Side-chain changes in a minibinder against a PilZ domain-containing protein

The starting design was an 87-residue, three-helix minibinder set against a PilZ domain-containing protein from Reinekea. Both the structures and the binding effects described here were computed, not measured.

Target sequence: MTATRAPRFGQLEIPLTLIADDNSQILCSCRNISSTGAFLSVVDSEPALYVGMSLQTKMLKKGQLTNVRLIVERIQTDGFGVRFV

Starting binder: NDELIKEVLQMLTDMQMMFFSEILEIIEDGEDNLEEIIEEFESFAEEIDEQLEMLEEMGDEEVVRFIKRTFNRFKRALRRLKKLASQ

A model of the two together, with the target as the first chain:
């Protein structure tokens, strides 16, 4: 059996702030989160997104602050999909 | 007053980062400690509610509205997490 997503959390909308390469911040709502990616919608802004765009966010892993890279894989009218790197 | 605004914004940022981190960790590790996580975030949210009450008395209406919208998105996420945990 393969769990390609975490369907248990598919209905969560997790607030997430992304940082682009120019250090601008993009406020997002993250959904359909899995170990490999998520679908995001932008809140209160209109950033210029493109497929292949690199974004970052911070997370706390075992008490240590780390950066997570996200790559935009697809863009839709209601949001965009990312892969965690 | 600016200092309180900065403090509340930092609390929100920390809460969002921690919430995202905990959910990802559960997904990656497969461990189910949702009830403990929920209690911690409910306590964190109560602290923010208290600070927000002070902000509402003195803060710039636009800034307070932004903080409330942001906090409400988190509270909605927490409510949905509680529903998942009860299943």
């Amino acid at each position: 059996m393969t769990a390609t997503r975490a369907p248990r959390f598919g209905q969560l909308e997790i607030p997430l702030t992304l940082i682009a390469d120019d250090n601008s911040q993009i406020l997002c709502s993250c959904r359909n989160i899995s170990s490999t990616g998520a679908f995001l919608s932008v809140v209160d802004s209109e950033p210029a997104l493109y497929v292949g765009m690199s974004l970052q966010t911070k997370m706390l892993k075992k008490g240590q602050l780390t950066n997570v890279r996200l790559i935009v894989e697809r863009i839709q009218t209601d949001g965009f999909g990312v892969r965690f790197v | 007053n600016d200092e309180l605004i900065k403090e509340v914004l930092q609390m929100l940022t920390d809460m969002q980062m921690m919430f995202f981190s905990e959910i990802l960790e559960i997904i990656e590790d497969g461990e189910d400690n949702l009830e403990e996580i929920i209690e911690e975030f409910e306590s964190f949210a109560e602290e923010i509610d208290e600070q927000l009450e002070m902000l509402e008395e003195m803060g710039d209406e636009e800034v307070v509205r932004f903080i409330k919208r942001t906090f409400n998105r988190f509270k909605r996420a927490l409510r949905r997490l509680k529903k998942l945990a009860s299943q």

Helix 1 made most of the contacts. Its Phe20 and Leu24 lay against a hydrophobic patch that included target Ile33, Met59 and Phe84, while Ser21 hydrogen-bonded to the backbone of target Leu60. Binder Ile23, Ile26, Leu81 and Leu84 gathered around target Phe9, and Arg69 of helix 3 formed a salt bridge with target Asp44. Each new design was compared with the reference, the best design up to that point.

1. Q16E, in helix 1, was predicted to strengthen binding. Gln16 had only rested against target Pro15. Glu16 kept that contact and hydrogen-bonded to the backbone of target Leu16 and Thr17, as well as to the Thr17 side chain. A carboxylate is a good acceptor for backbone NH and hydroxyl groups, which probably suited this strand. The design became the reference.

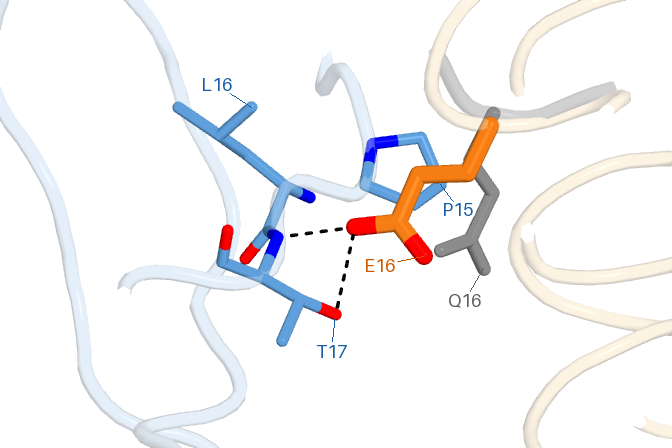
Q16E beside target Pro15, Leu16 and Thr17, with the old side chain gray, the new one orange and target residues blue. Here and below, any dashes link polar atoms that lie close in one sampled model; the discussion ignores those that don't recur across predictions.

2. With E16K, R73M and F74Y together, predicted binding was much weaker. Lys16 retained a hydrogen bond to target Thr17 but lost the backbone bonds, as might be expected when a donor replaces an acceptor. In helix 3, Met73 spread from target Val43 to Pro15, Leu27 and Ser29, while Tyr74 only grazed Pro15. The separate effects could not be distinguished, and Glu16 stayed.

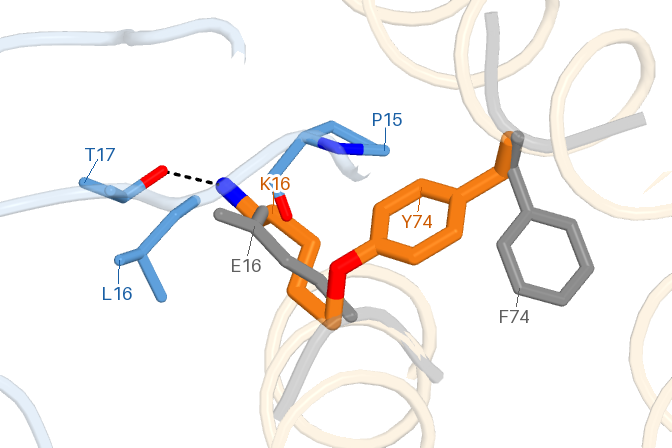
E16K and F74Y near target Pro15, Leu16 and Thr17.

3. Combining E16D, I27M and R80M lowered predicted affinity sharply. Asp16 kept the charge but made none of the hydrogen bonds of Glu16, perhaps because it was too short. At the far end of helix 1, Ile27 had touched target Phe9, Ile33, Ser34 and Ser35, whereas Met27 reached only Ile33. Met80, in helix 3, lost target Gln11. Any of these losses could have contributed, and no mutation was kept.

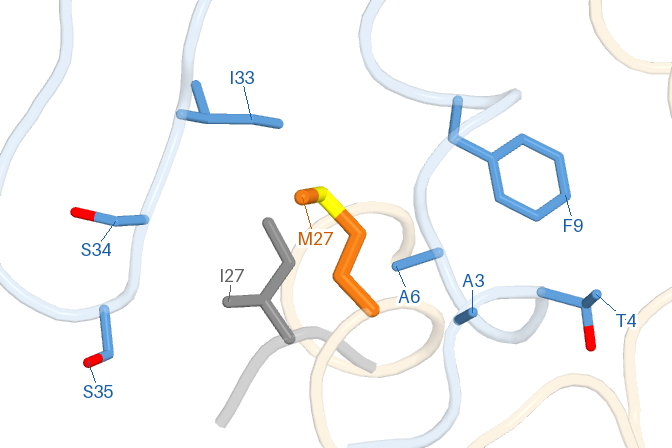
I27M among target Phe9, Ile33, Ser34 and Ser35.

4. F74Y alone was predicted to weaken binding. Tyr74 made fuller contact with target Pro15 than Phe74 had, but binder Glu16 lost its bond to the backbone of target Leu16, and binder Phe20 lost target Ile14. Accommodating the hydroxyl may have disturbed the seating of helix 1. Phe74 was retained.

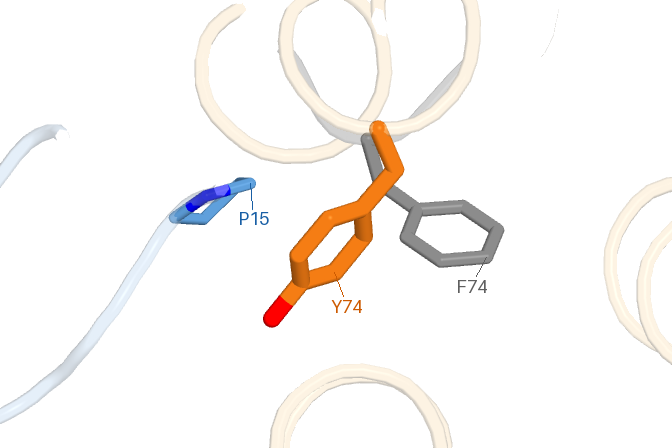
F74Y next to target Pro15.

5. A77G, in helix 3, gave much weaker predicted binding. Ala77 had lightly touched target Leu12, Glu13 and Pro15, and Gly77 brushed only Glu13. Binder Ile23 also lost target Leu12, although Arg76 gained a salt bridge to Glu13. The methyl group may have filled a small space, and glycine also tends to destabilize helices. Ala77 stayed.

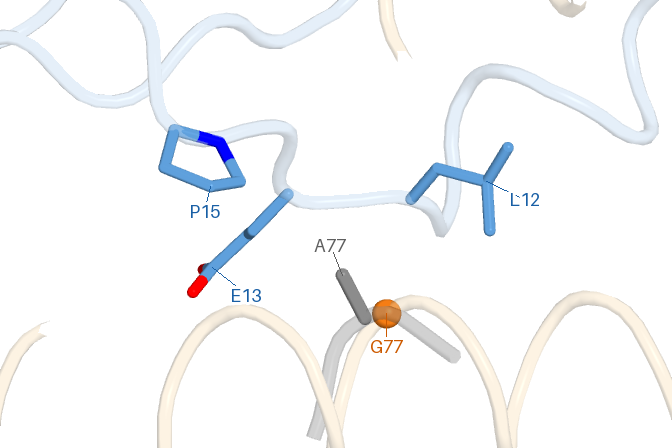
A77G facing target Leu12, Glu13 and Pro15.

6. Predicted affinity fell steeply with S21T. Thr21 preserved the hydrogen bond to the backbone of target Leu60 and the contact with Met59, but no longer nestled against Leu60. Nearby, binder Met17 lost Leu60, Phe20 lost target Ile14, and Glu16 lost its bond to target Leu16. In this background the added methyl may have nudged helix 1, so Ser21 remained.

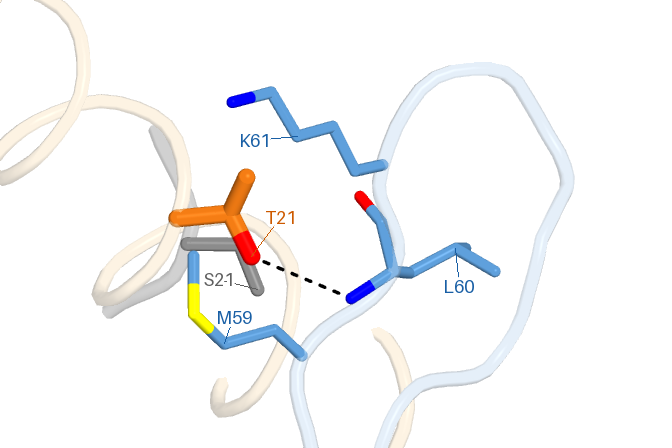
S21T beside target Met59, Leu60 and Lys61.

7. A77R with L84S was predicted to weaken binding greatly. No reliable bound arrangement emerged, so the new contacts were unknown. Arginine may have been too large for the space around Ala77, and serine removed the hydrophobic side chain that had met target Arg8 and Phe9. Neither mutation was adopted.

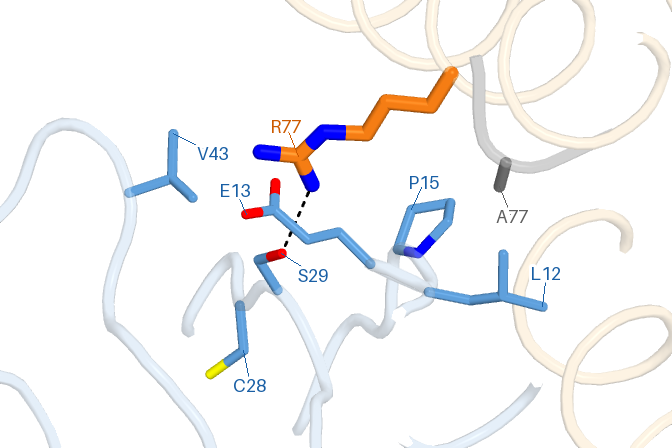
A77R near target Leu12, Glu13 and Pro15.

8. For E16T, F20R and L34Y, predicted binding was far weaker. The binder could not be placed with confidence. Phe20 had lain among target Ile14, Leu16, Ile33, Met59 and Phe84, where a charged arginine would probably be costly to bury. However, the design also removed the Glu16 carboxylate and enlarged Leu34, a helix 2 residue that had skimmed target Arg8. The reference was unchanged.

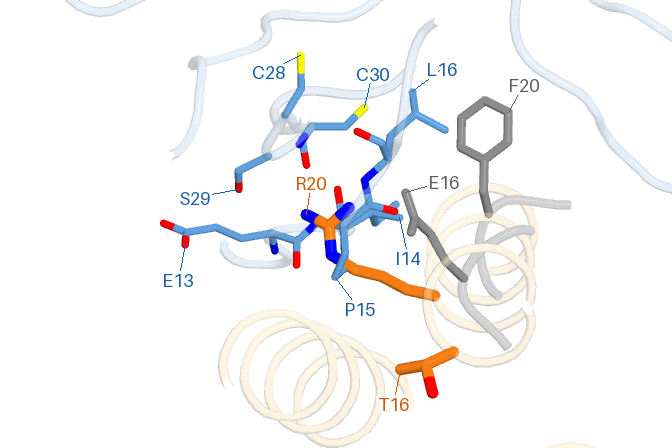
F20R and E16T, overlaid on the reference pose, near target Ile14, Pro15 and Leu16.

9. S21E, E28V and R69K together gave much lower predicted affinity. Glu21 hydrogen-bonded to the backbone of target Leu60 and Lys61 but lost contact with Met59. Val28 still met target Ser35, and Lys69 still paired with target Asp44. With so much preserved, the contacts did not explain the size of the drop. The mutations were set aside.

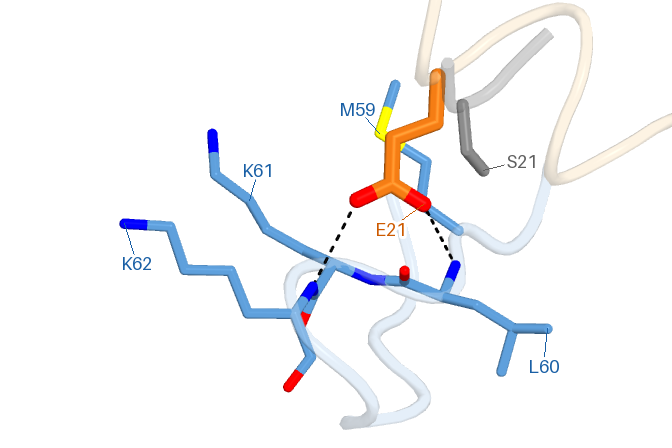
S21E alongside target Met59, Leu60, Lys61 and Lys62.

10. With L24M, E50K and R80Q, predicted binding was stronger. Met24 occupied the same patch as Leu24, formed by target Ile33, Met59 and Phe84. Gln80 kept target Leu12 and exchanged the Gln11 contact for a hydrogen bond to the Glu13 backbone. Position 50, in helix 2, had no consistent target contact before or after. Flexible methionine packing or the new bond may have helped, even as the Glu16 bond to target Leu16 and the Ser21 contact with target Met59 lapsed. All three mutations entered the reference.

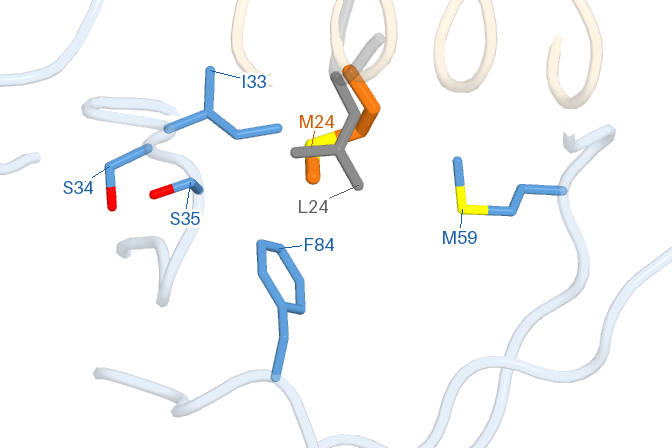
L24M against target Ile33, Met59 and Phe84.

11. A77I was predicted to weaken binding. Ile77 pressed against target Glu13 and Pro15, which alanine had only brushed, and binder Phe19 gained Pro15. More contact was therefore no guarantee of a better fit. Taken with the glycine and arginine designs, this suggested a space suited to a methyl group, and Ala77 was kept.

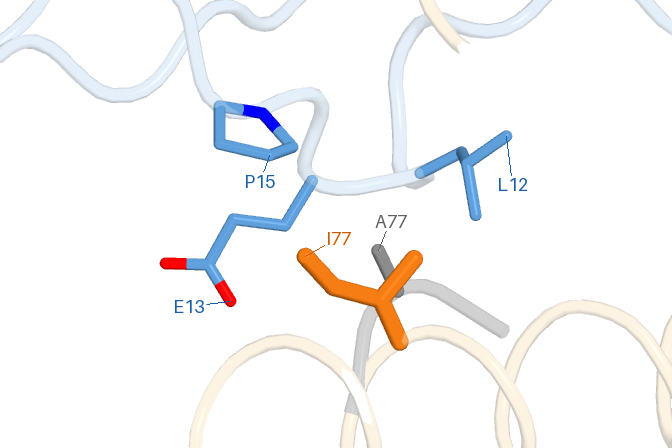
A77I opposite target Leu12, Glu13 and Pro15.

12. The pair S21I and E28D left predicted affinity much lower. Ile21 touched target Met59 but, lacking a hydroxyl, gave up the hydrogen bond to the Leu60 backbone. Position 28 stayed peripheral, its faint contact moving from target Lys61 to Ser35, and binder Gln80 lost target Leu12. The missing bond was a plausible cause, though it was not isolated. Neither mutation was carried forward.

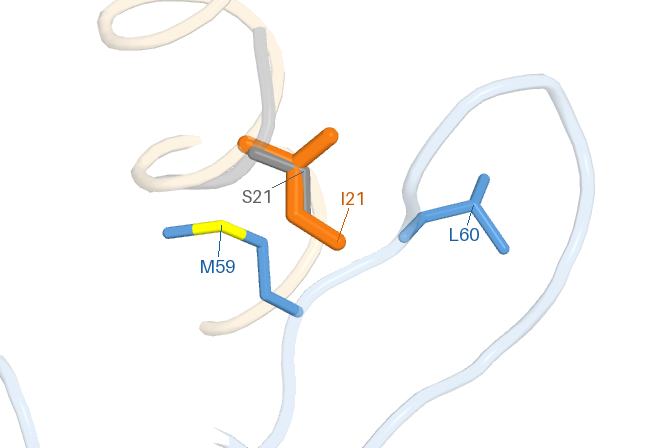
S21I beside target Met59 and Leu60.

13. D29S left predicted binding essentially unchanged. Neither aspartate nor serine at this helix 1 position made lasting contact with the target, which probably explained why the charge was dispensable. The reference kept Asp29.

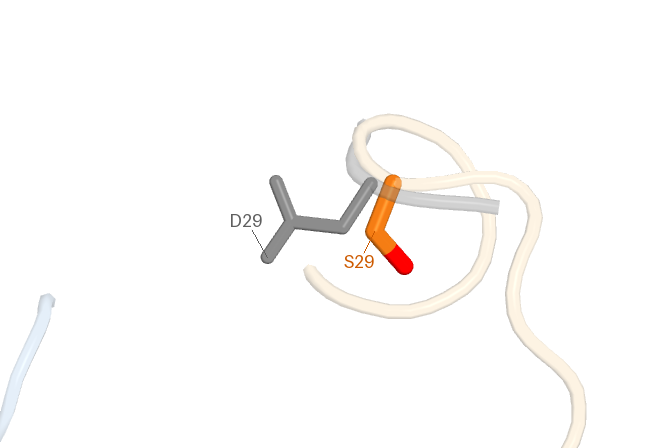
D29S, with no target residue near enough to be drawn.

14. T70R and L84I, both in helix 3, were together predicted to strengthen binding. Ile84 met target Phe9 as leucine had, and Arg70 just reached target Thr17, where threonine had made no regular contact. Elsewhere, binder Arg73 and Arg76 formed salt bridges with target Asp44 and Glu13, respectively, while Glu16 lost its contact with target Leu16 and its bonds to Thr17. The gain may have come from helix 3 settling against the acidic residues. This design became the reference.

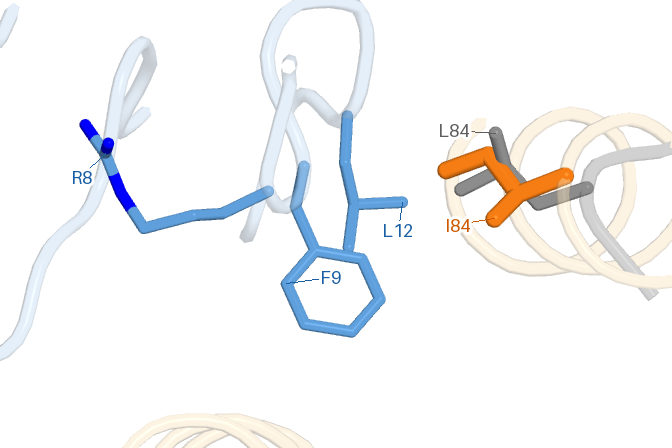
L84I near target Arg8, Phe9 and Leu12.

15. Predicted binding was far weaker with F19H, F20R and R70M. The complex had no dependable modelled arrangement. Phe19 had covered target Leu12 and Ile14, so two neighbouring hydrophobic rings had given way to polar groups, and the arginine near target Thr17 was gone too. Both designs containing Arg20 thus lost a defined pose, although neither tested it alone. The reference stood.

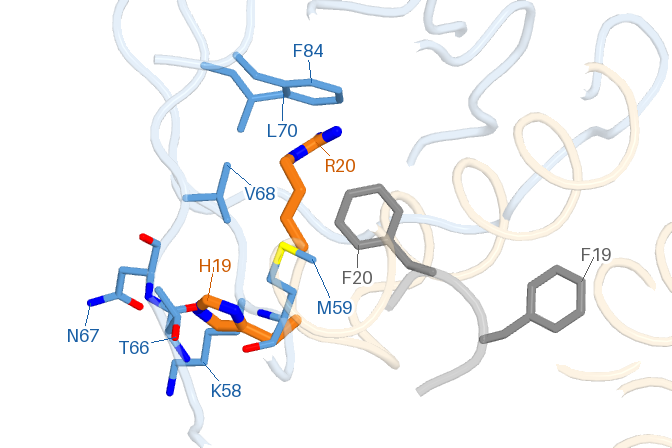
F20R and F19H, overlaid on the reference pose, near target Lys58, Met59 and Phe84.

16. R76K made little difference to predicted affinity. Lys76 preserved the salt bridge with target Glu13, and binder Glu16 regained a hydrogen bond to target Thr17. Either positive side chain appeared adequate here, and Arg76 stayed.

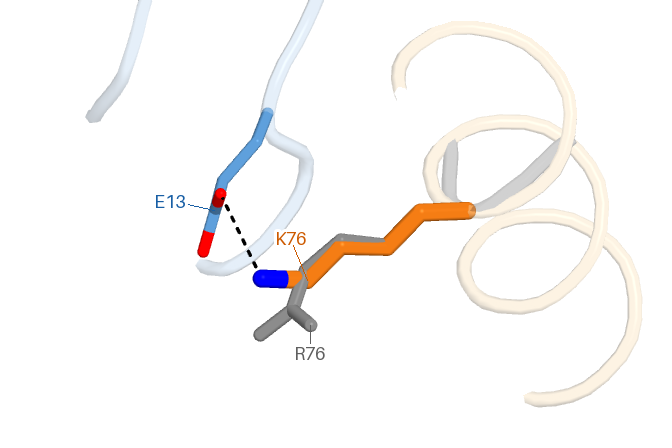
R76K paired with target Glu13.

17. With S21T, E61P and R76K, predicted binding was about the same. Thr21 kept the bond to the target Leu60 backbone while shifting its packing to Met59, and binder Phe20 gained target Thr57. Lys76 again paired with target Glu13, and position 61, in helix 3, remained clear of the target. The contrast with design 6 suggested that the cost of threonine depended on the rest of the sequence. The reference was retained.

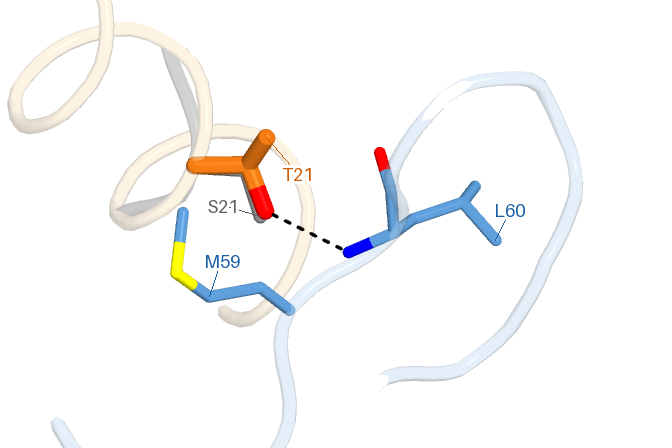
S21T next to target Met59 and Leu60.

The best design overall was design 14, carrying Q16E, L24M, E50K, T70R, R80Q and L84I. Its modelled interface was confident, and its predicted binding was much stronger than that of the starting design.

Final binder: NDELIKEVLQMLTDMEMMFFSEIMEIIEDGEDNLEEIIEEFESFAEEIDKQLEMLEEMGDEEVVRFIKRRFNRFKRALRQLKKIASQ

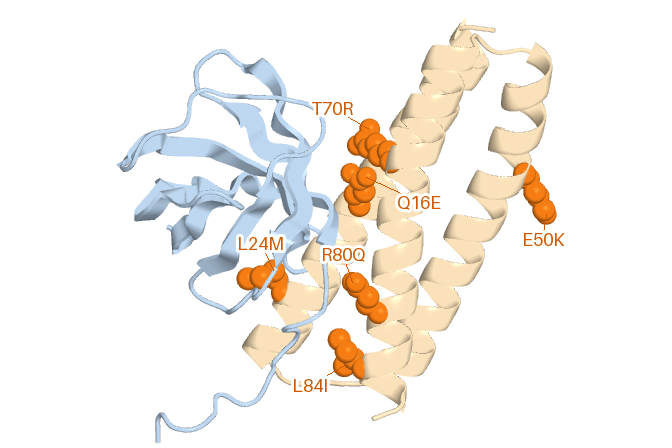
The final complex, with the target pale blue, the binder pale orange and the side chains that differ from the start as orange spheres.

The predictions favored a hydrophobic face on helix 1. Binder Phe20 and Met24 covered target Ile33, Met59 and Phe84, flanked by Met17, Phe19 and Ile27, while Ile23, Ile26, Leu81 and Ile84 surrounded target Phe9. Position 21 did best with a small hydroxyl side chain bonded to the target Leu60 backbone, serine being more dependable than threonine. Glutamate was favored at position 16, although its hydrogen bonds did not persist in the final model.

On helix 3, the predictions favored phenylalanine at 74, alanine at 77, and positive side chains at 69, 73 and 76 facing target Asp44 and Glu13. Gln80, bonded to the Glu13 backbone, belonged to a favorable combination. The changes to avoid were a hydroxyl on ring 74 and either glycine or bulk at 77. On the less direct evidence of combined mutations, so were charged or polar groups at 19, 20 and 84 and larger side chains at 21.